# Varying a nanobody against a halobacterial output domain

The target, a halobacterial output domain-containing protein from Haloarculaceae (possibly a single domain of it): MHTAPDASSTTPDLSTTLEKTDSVAETVVRAVAAVEDDPIEALPPLTTAVDPDALAALFGSETVGHVSFTYYGHTVVVSSSDDIAVY

The starting nanobody: QVQLQESGGGLVQAGGSLRLSCTYSGQTSSIKRMGWFRQAPGKERETVATIVLSFGLTQYADAVKGRFTISRDNAKDTVYLEMNSLKPEDTAVYYCASSSSVSNRGPWDNWGQGTQVTVSS

A model of the two together, with the target as the first chain:
Amino acid sequence: MHTAPDASSTTPDLSTTLEKTDSVAETVVRAVAAVEDDPIEALPPLTTAVDPDALAALFGSETVGHVSFTYYGHTVVVSSSDDIAVY
Amino acid sequence: QVQLQESGGGLVQAGGSLRLSCTYSGQTSSIKRMGWFRQAPGKERETVATIVLSFGLTQYADAVKGRFTISRDNAKDTVYLEMNSLKPEDTAVYYCASSSSVSNRGPWDNWGQGTQVTVSS
């Protein structure tokens, strides 16, 4: 019998700030690879988890918000404030 | 054990720039993440910037985004903090720290002695 949902973890395993010259997609892949301690080639293409146009649009002018998706077993949150969090 | 040595602090006018260096030595293969922290008199030590050494993934405090840049030179076992557009509020002792974990929840295992940065108005 299940009880109330577990609300214990709201802290990401890794947070990173995008640099102006960084690819969002490359940074997400590197962040998840770092958390898993896996080489980048072990990870599936990011396009299997999220539309790259949605990520690029997040950083257009007047955009405020975030995109959340599951990638390689992790919840990834990309914010218009240039933060990437891997849970 | 890991040893950390900061350098590059000093006195600078508001709007100026400084570059801090942190050289690490000892069992450096265990280091996965480096960070810069600062503590002003009467205040708690706060995170300024961190970098994951293997991939160069960085994180910045909101107060320094766009003004400060953390970088690494793995060949020289050195991490830098480039500080631009300095404000009097940036006056603090700056500390370098290292961690054997990439996780935000992981502890900071080793600390340097600190270097003073003073920004005059």
């Amino acid at each position: 019998m299940h009880t109330a949902p577990d609300a214990s973890s709201t802290t990401p395993d890794l947070s990173t700030t995008l640099e102006k010259t960084d690819s969002v997609a490359e940074t997400v892949v590197r962040a998840v690879a770092a958390v898993e301690d896996d080489p980048i080639e072990a990870l599936p293409p990011l396009t299997t988890a999220v539309d790259p146009d949605a990520l690029a649009a997040l950083f257009g002018s007047e955009t405020v918000g975030h995109v959340s998706f599951t990638y390689y077993g992790h919840t990834v949150v990309v914010s218009s404030s240039d933060d990437i969090a891997v849970y | 054990q890991v040893q950390l040595q900061e350098s590059g602090g000093g006195l600078v006018q508001a709007g100026g720039s400084l570059r801090l260096s942190c050289t690490y030595s000892g069992q450096t293969s265990s280091i996965k993440r480096m960070g810069w922290f600062r503590q002003a008199p009467g205040k708690e030590r706060e995170t300024v910037a961190t970098i994951v050494l293997s991939f160069g993934l960085t994180q910045y405090a909101d107060a320094v985004k766009g003004r400060f840049t953390i970088s690494r030179d793995n060949a020289k076992d050195t991490v830098y903090l480039e500080m631009n557009s300095l404000k009097p509020e940036d006056t603090a002792v700056y500390y370098c720290a290292s961690s054997s974990s990439v996780s935000n929840r992981g502890p900071w295992d080793n600390w340097g002695q600190g270097t003073q940065v003073t920004v005059s108005s």

The site spans a target strand and helix. In the nanobody's CDR2 loop, Phe55 and Leu57 rest on the helix, around target Arg30 to Ala34, while Thr58 pairs its backbone with the strand at target Thr17. In CDR3, Ser103, Asn104 and Arg105 gather around target Asp13. Numbering is sequential along each chain and follows no antibody scheme.

All structures and outcomes here are computed predictions, and real binding may differ. Each variant is built on the best design so far, the incumbent, and compared with it.

## 1. K32L and S103D

This variant scores below the starting design. Nanobody Lys32 originally grazes target Asp37, and Ser103 hydrogen-bonds to the backbone of target Asp13. The variant has no reliable pose, so repulsion between the new aspartate and Asp13 is only a possible explanation.

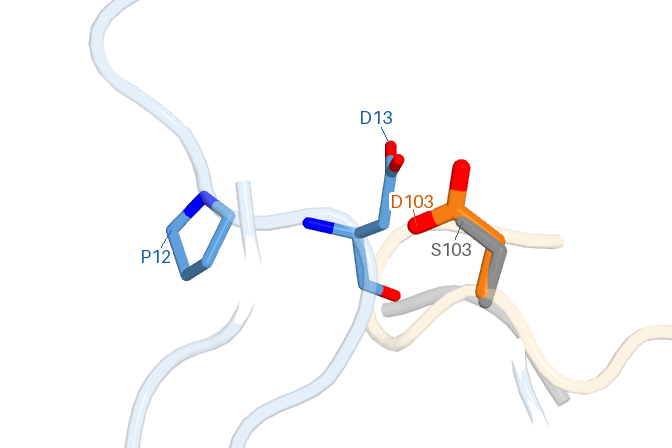
S103D is overlaid on the earlier pose near target Pro12 and Asp13, with the old side chain gray, the new one orange and target residues blue. The close-ups each come from a single predicted structure, whose polar contacts are dashed; some don't hold up in repeat predictions, and the text doesn't count them.

## 2. F55N and S103G

The pair is predicted to bind worse. The incumbent's Phe55 lies against target Arg30, Ala33, Ala34 and Ile40, a largely nonpolar surface that a small, polar asparagine may cover poorly. Glycine could also loosen CDR3, but the variant's placement is too uncertain to tell.

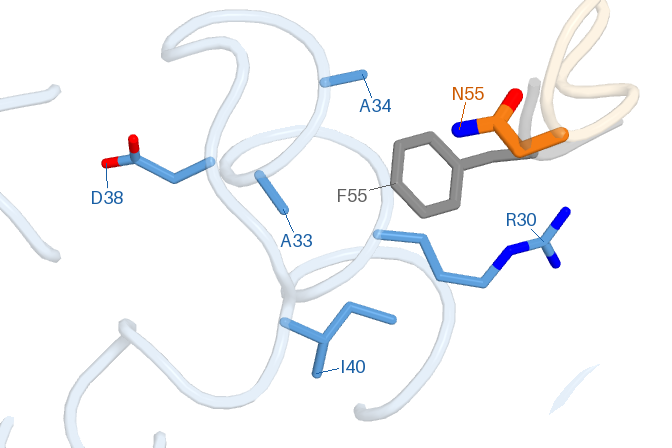
F55N is shown with target Arg30, Ala33, Ala34 and Ile40.

## 3. V102W and N104M

Predicted binding falls, and no clear pose emerges. In the incumbent, Val102 skims the target while Asn104 hydrogen-bonds to target Ser15 and pairs backbones with Asp13. Tryptophan may be too bulky here, and methionine lacks asparagine's hydrogen-bonding amide.

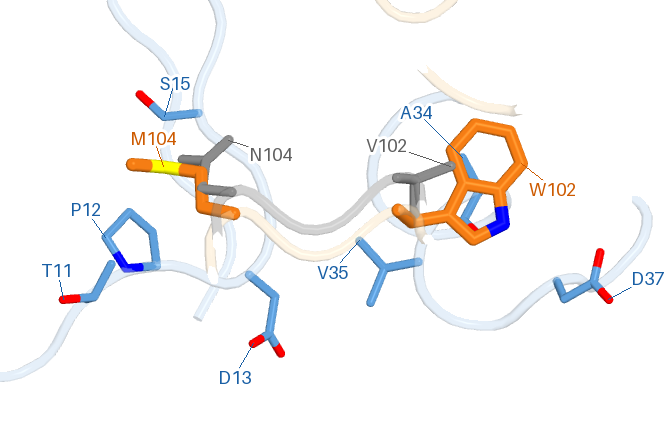
V102W and N104M appear among target Asp13, Ser15, Ala34 and Val35.

## 4. T28I and N104V

The result scores below the incumbent. Nanobody Thr28 has no consistent target contact, so suspicion falls on replacing the well-connected Asn104 with a branched, nonpolar residue. With paired substitutions and an unresolved pose, that remains an inference.

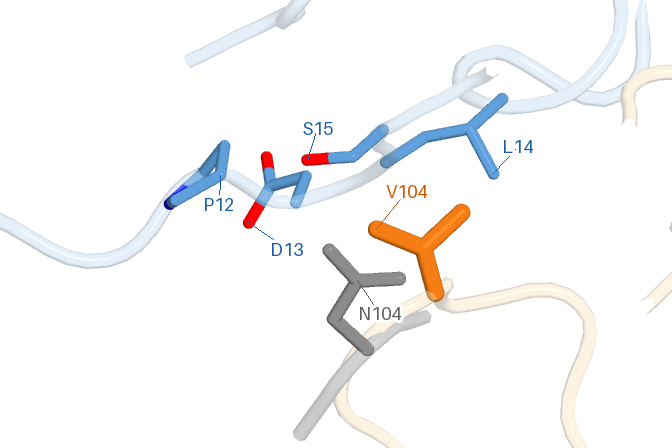
N104V is overlaid on the earlier pose beside target Pro12 through Ser15.

## 5. Q59E and S103Y

This variant scores above the starting design and becomes the incumbent. Glu59 rests on target Ser15, as glutamine does. Tyr103 gives up serine's bond to the target Asp13 backbone, but lies against Asp13 and Val35 and hydrogen-bonds to the Val35 backbone.

Nanobody Leu57 now reaches target Leu14, and Asn104 adds bonds to the backbones of target Pro12 and Ser15, while Arg105 releases target Thr11. Tyrosine's reach from strand to helix plausibly helps, though Glu59 may contribute.

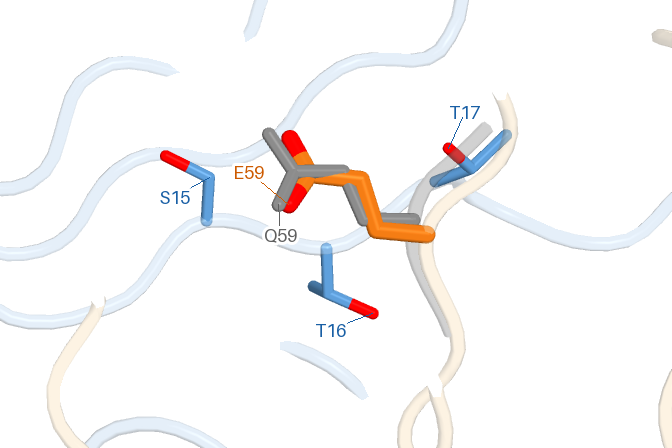
Q59E is shown beside target Ser15, Thr16 and Thr17.

## 6. L57T and R105M

Predicted binding is far worse, with no dependable pose. The incumbent's Leu57 nestles among target Leu14, Thr16, Arg30 and Ala31, and its Arg105 forms a salt bridge with target Asp13. Threonine probably underfills the space between strand and helix, and methionine has no charge to offer Asp13.

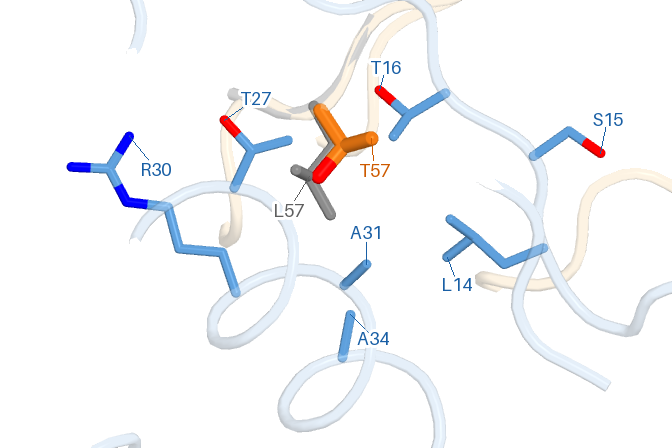
L57T is overlaid on the earlier pose among target Leu14, Thr16, Arg30 and Ala31.

## 7. E59T and N104H

These substitutions score far below the incumbent. Its Glu59 touches target Ser15, and its Asn104 bonds to target Pro12, Asp13 and Ser15. Histidine is polar too, but its ring may not fit the same geometry. No trustworthy pose is available to check this.

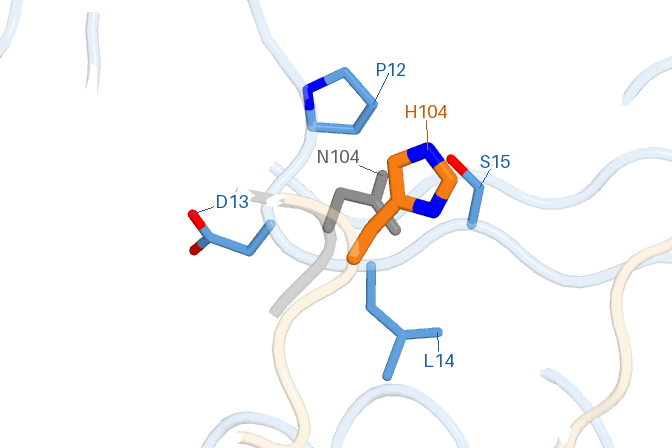
N104H is overlaid on the earlier pose near target Pro12 through Ser15.

## 8. F55L and Y103H

The variant is predicted to bind far worse and cannot be placed with confidence. Both side chains shrink: leucine may cover less of the target helix than Phe55, and histidine may fall short of the target Val35 backbone that Tyr103 reaches.

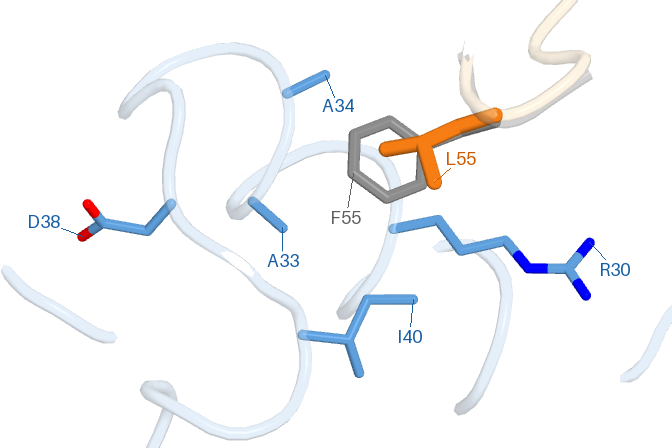
F55L appears with target Arg30, Ala33, Ala34 and Ile40.

## 9. F55Y and E59Q

Predicted binding improves, making this the incumbent, with Tyr55, Tyr103 and the original Gln59. Tyr55 keeps phenylalanine's packing and adds a hydrogen bond to the backbone of target Asp38. Since either residue at nanobody position 59 rests on target Ser15, the added hydroxyl is the likelier cause, though it is not tested alone.

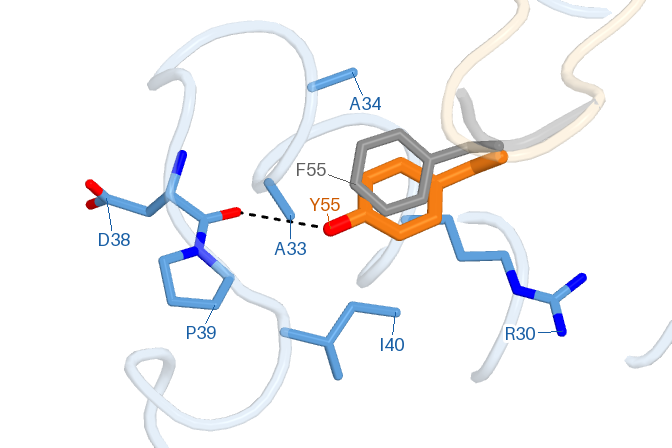
F55Y is shown with target Arg30, Ala33, Ala34, Asp38 and Ile40.

## 10. Q59E and N104L

This pair scores far below the incumbent and yields no reliable pose. Glu59 has already been accommodated beside target Ser15, so the loss of Asn104's side-chain hydrogen bonds is a tempting explanation, but an unproven one.

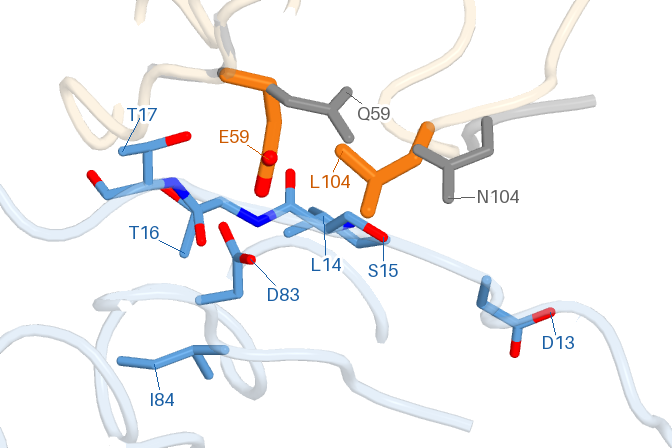
Q59E and N104L are overlaid on the earlier pose along target Asp13 through Thr17.

## 11. N104L and G106A

The variant scores about level with the incumbent, which stays. Leu104 loses asparagine's side-chain bonds but retains the backbone pairing with target Asp13 and lies against Pro12, Asp13 and Leu14. Ala106, like glycine, makes no lasting contact. Packing may therefore replace polar bonds at nanobody position 104 in some settings, and their loss alone cannot explain variant 10.

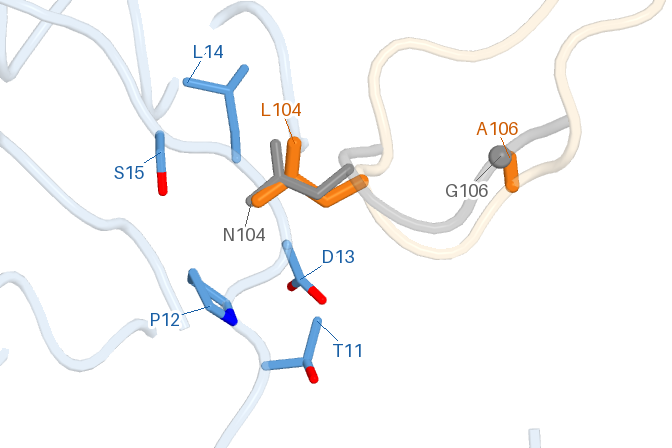
N104L and G106A appear with target Thr11 through Ser15.

## 12. T58V and Y103E

Predicted binding is essentially unchanged, and neither substitution is kept. Val58 preserves the backbone bonds to target Thr16 and Thr17, and touches Glu19 instead of hydrogen-bonding to it. Glu103 loses target Val35 and brings a negative charge near target Asp13. The contacts do not explain why this costs so little.

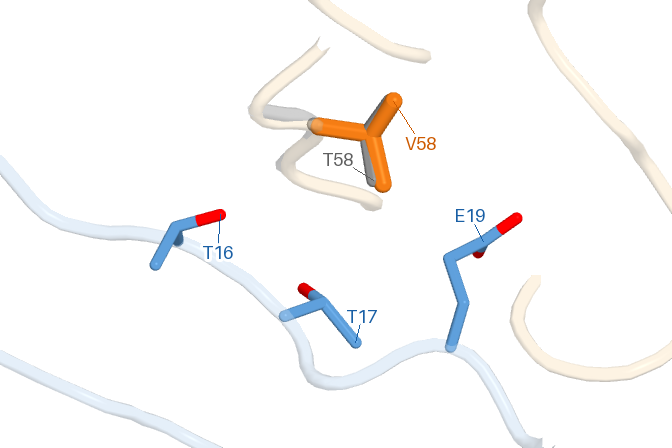
T58V is shown beside target Thr16, Thr17 and Glu19.

## 13. Y55F and V102W

This variant is predicted to bind far worse, and its pose is uncertain. Phe55 lacks the hydroxyl that bonds to target Asp38, but serves adequately in earlier incumbents. Crowding by Trp102, also present in variant 3, may account for more of the drop.

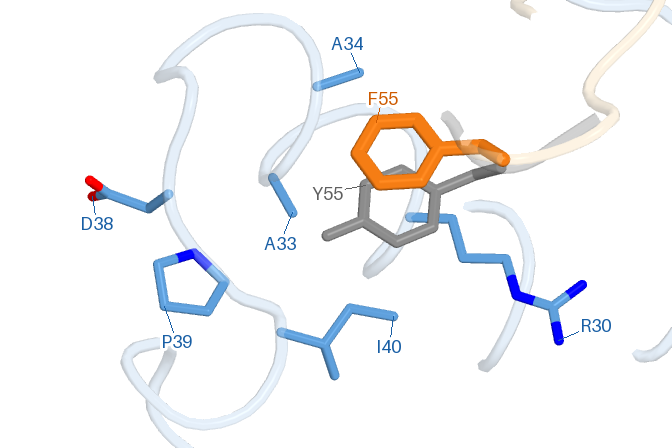
Y55F is overlaid on the earlier pose near target Ala33, Ala34, Asp38 and Ile40.

## 14. Y55H and V102I

Together these score below the incumbent. His55 keeps target Ala33 and Ala34 and makes a backbone hydrogen bond to Arg30, but loses Ile40 and the Asp38 bond. Ile102 settles against target Ala34 and Val35, while Leu57 loses target Leu14. The added packing apparently fails to offset the losses.

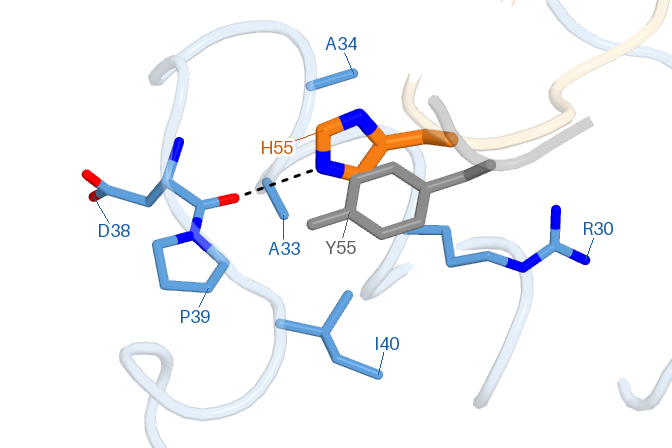
Y55H appears among target Arg30, Ala33, Ala34, Asp38 and Ile40.

## 15. Q59E and G106A

The outcome is roughly a tie, so the incumbent stands. Glu59 still meets target Ser15, and Ala106 has no stable contact. Nanobody Tyr60 loses a bond to target Glu19, and Asn104 its bond to the target Ser15 backbone, suggesting that neither bond is essential.

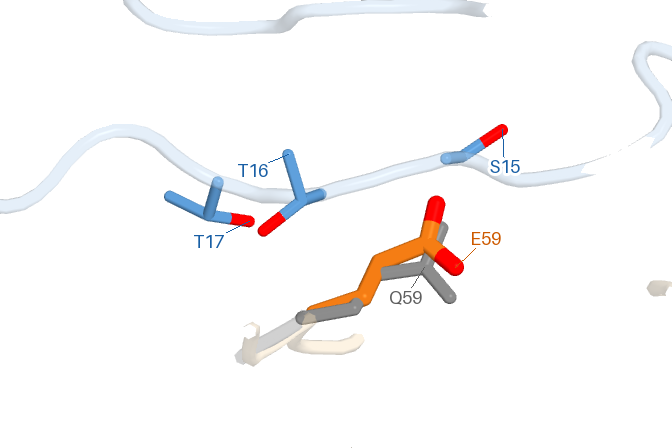
Q59E is drawn with target Ser15, Thr16 and Thr17.

## 16. V102M and R105Q

The variant is predicted to bind worse. Met102 leans on target Ala34, while Gln105 touches target Thr11 and forfeits arginine's salt bridge to Asp13. As in variant 6, the lost positive charge is a plausible cause, though the partner substitution may share responsibility.

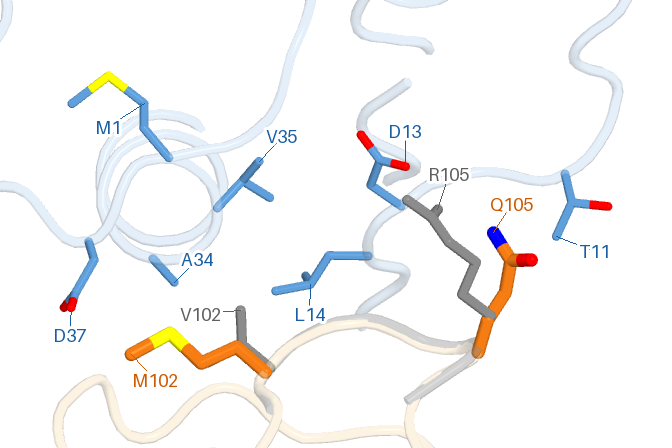
V102M and R105Q are shown with target Thr11, Asp13, Ala34 and Val35.

## 17. T58I and V102S

The pair scores far below the incumbent. Ile58 keeps the backbone pairing but loses contact with target Glu19, which both threonine and valine maintain. Ser102 only brushes the target. Bonds from nanobody Tyr60 to target Glu19 and from Asn104 to target Pro12 also disappear, so several small disruptions may be adding up.

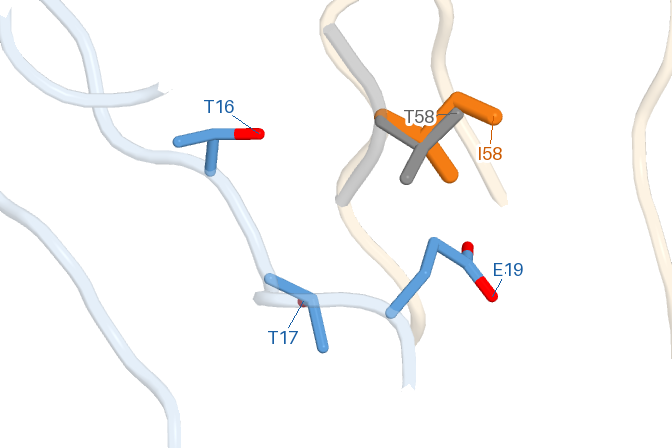
T58I appears beside target Thr16, Thr17 and Glu19.

## 18. S54N and Q59E

This variant scores above the incumbent and replaces it. Nanobody Ser54 grazes target Ala34, whereas Asn54 has no persistent contact. Glu59 stays on target Ser15, and Tyr55 loses its packing against target Arg30. These contacts leave the improvement unexplained.

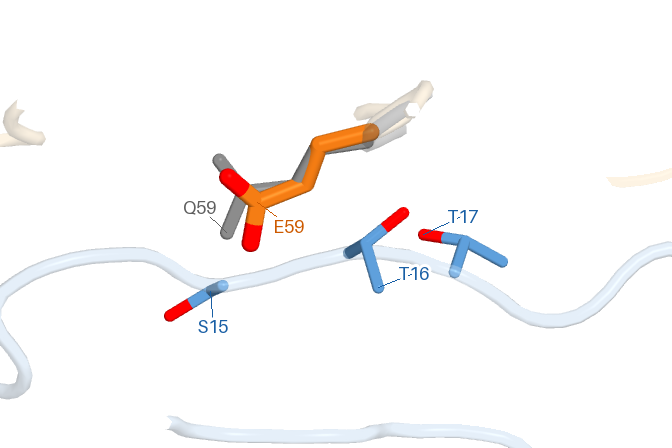
Q59E is shown near target Ser15, Thr16 and Thr17.

## 19. E59Q and Y103S

With both starting residues restored, the nanobody is predicted to bind worse. Gln59 still touches target Ser15. Ser103 regains the target Asp13 backbone but gives up Val35, and Asn104 loses its bonds to the backbones of target Pro12 and Ser15. This mirrors variant 5, supporting Glu59 and Tyr103 as a pair without separating their effects.

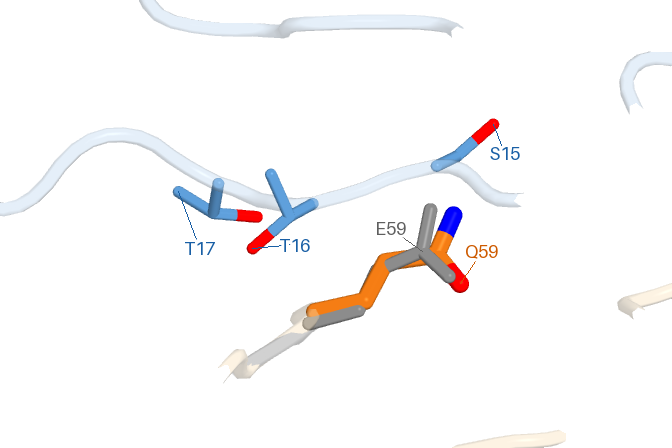
E59Q is drawn beside target Ser15, Thr16 and Thr17.

## What this target wants from a binder

The best design is variant 18, which carries S54N, F55Y, Q59E and S103Y. It is predicted to bind far better than the start, with moderate confidence in the modelled interface.

Its sequence: QVQLQESGGGLVQAGGSLRLSCTYSGQTSSIKRMGWFRQAPGKERETVATIVLNYGLTEYADAVKGRFTISRDNAKDTVYLEMNSLKPEDTAVYYCASSSSVYNRGPWDNWGQGTQVTVSS

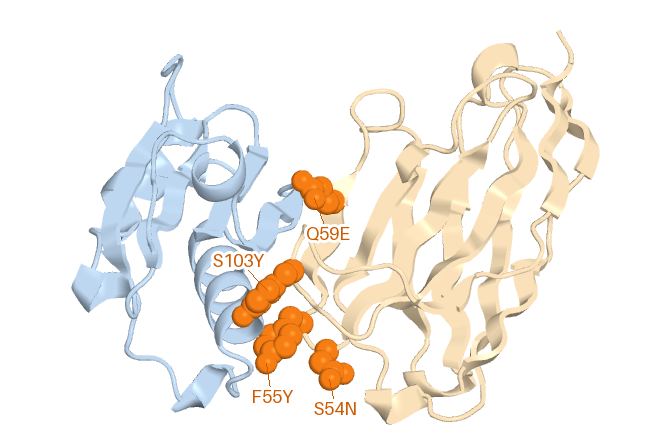
The final complex shows the target in pale blue and the nanobody in pale orange, with side chains that differ from the start as orange spheres.

Against the target helix, the predictions favor substantial side chains that combine packing with a polar tip. Nanobody Tyr55 covers target Ala33, Ala34 and Ile40 and bonds to the Ala33 and Asp38 backbones. Tyr103 similarly engages target Val35, although glutamate there is tolerated alongside T58V. Nonpolar Leu57 fills the space between helix and strand.

Along the target strand, they favor backbone pairing through nanobody positions 58 and 104, with compact polar side chains: threonine to reach target Glu19, and asparagine for target Pro12 and Ser15. Valine and leucine, respectively, at best break even. Nanobody Tyr60 adds bonds to target Thr17 and Glu19, while Lys32 and Lys65 form salt bridges with target Asp37 and Asp83. Arg105 also seems worth keeping, though its salt bridge is not among the final contacts. Asn54 and Glu59 are favored together for no evident structural reason.

The predictions argue against smaller side chains at nanobody positions 55 and 57, tryptophan at 102, most replacements of Asn104 and removal of the charge at 105. Each caution comes from paired substitutions, so it applies most firmly to the combinations tried.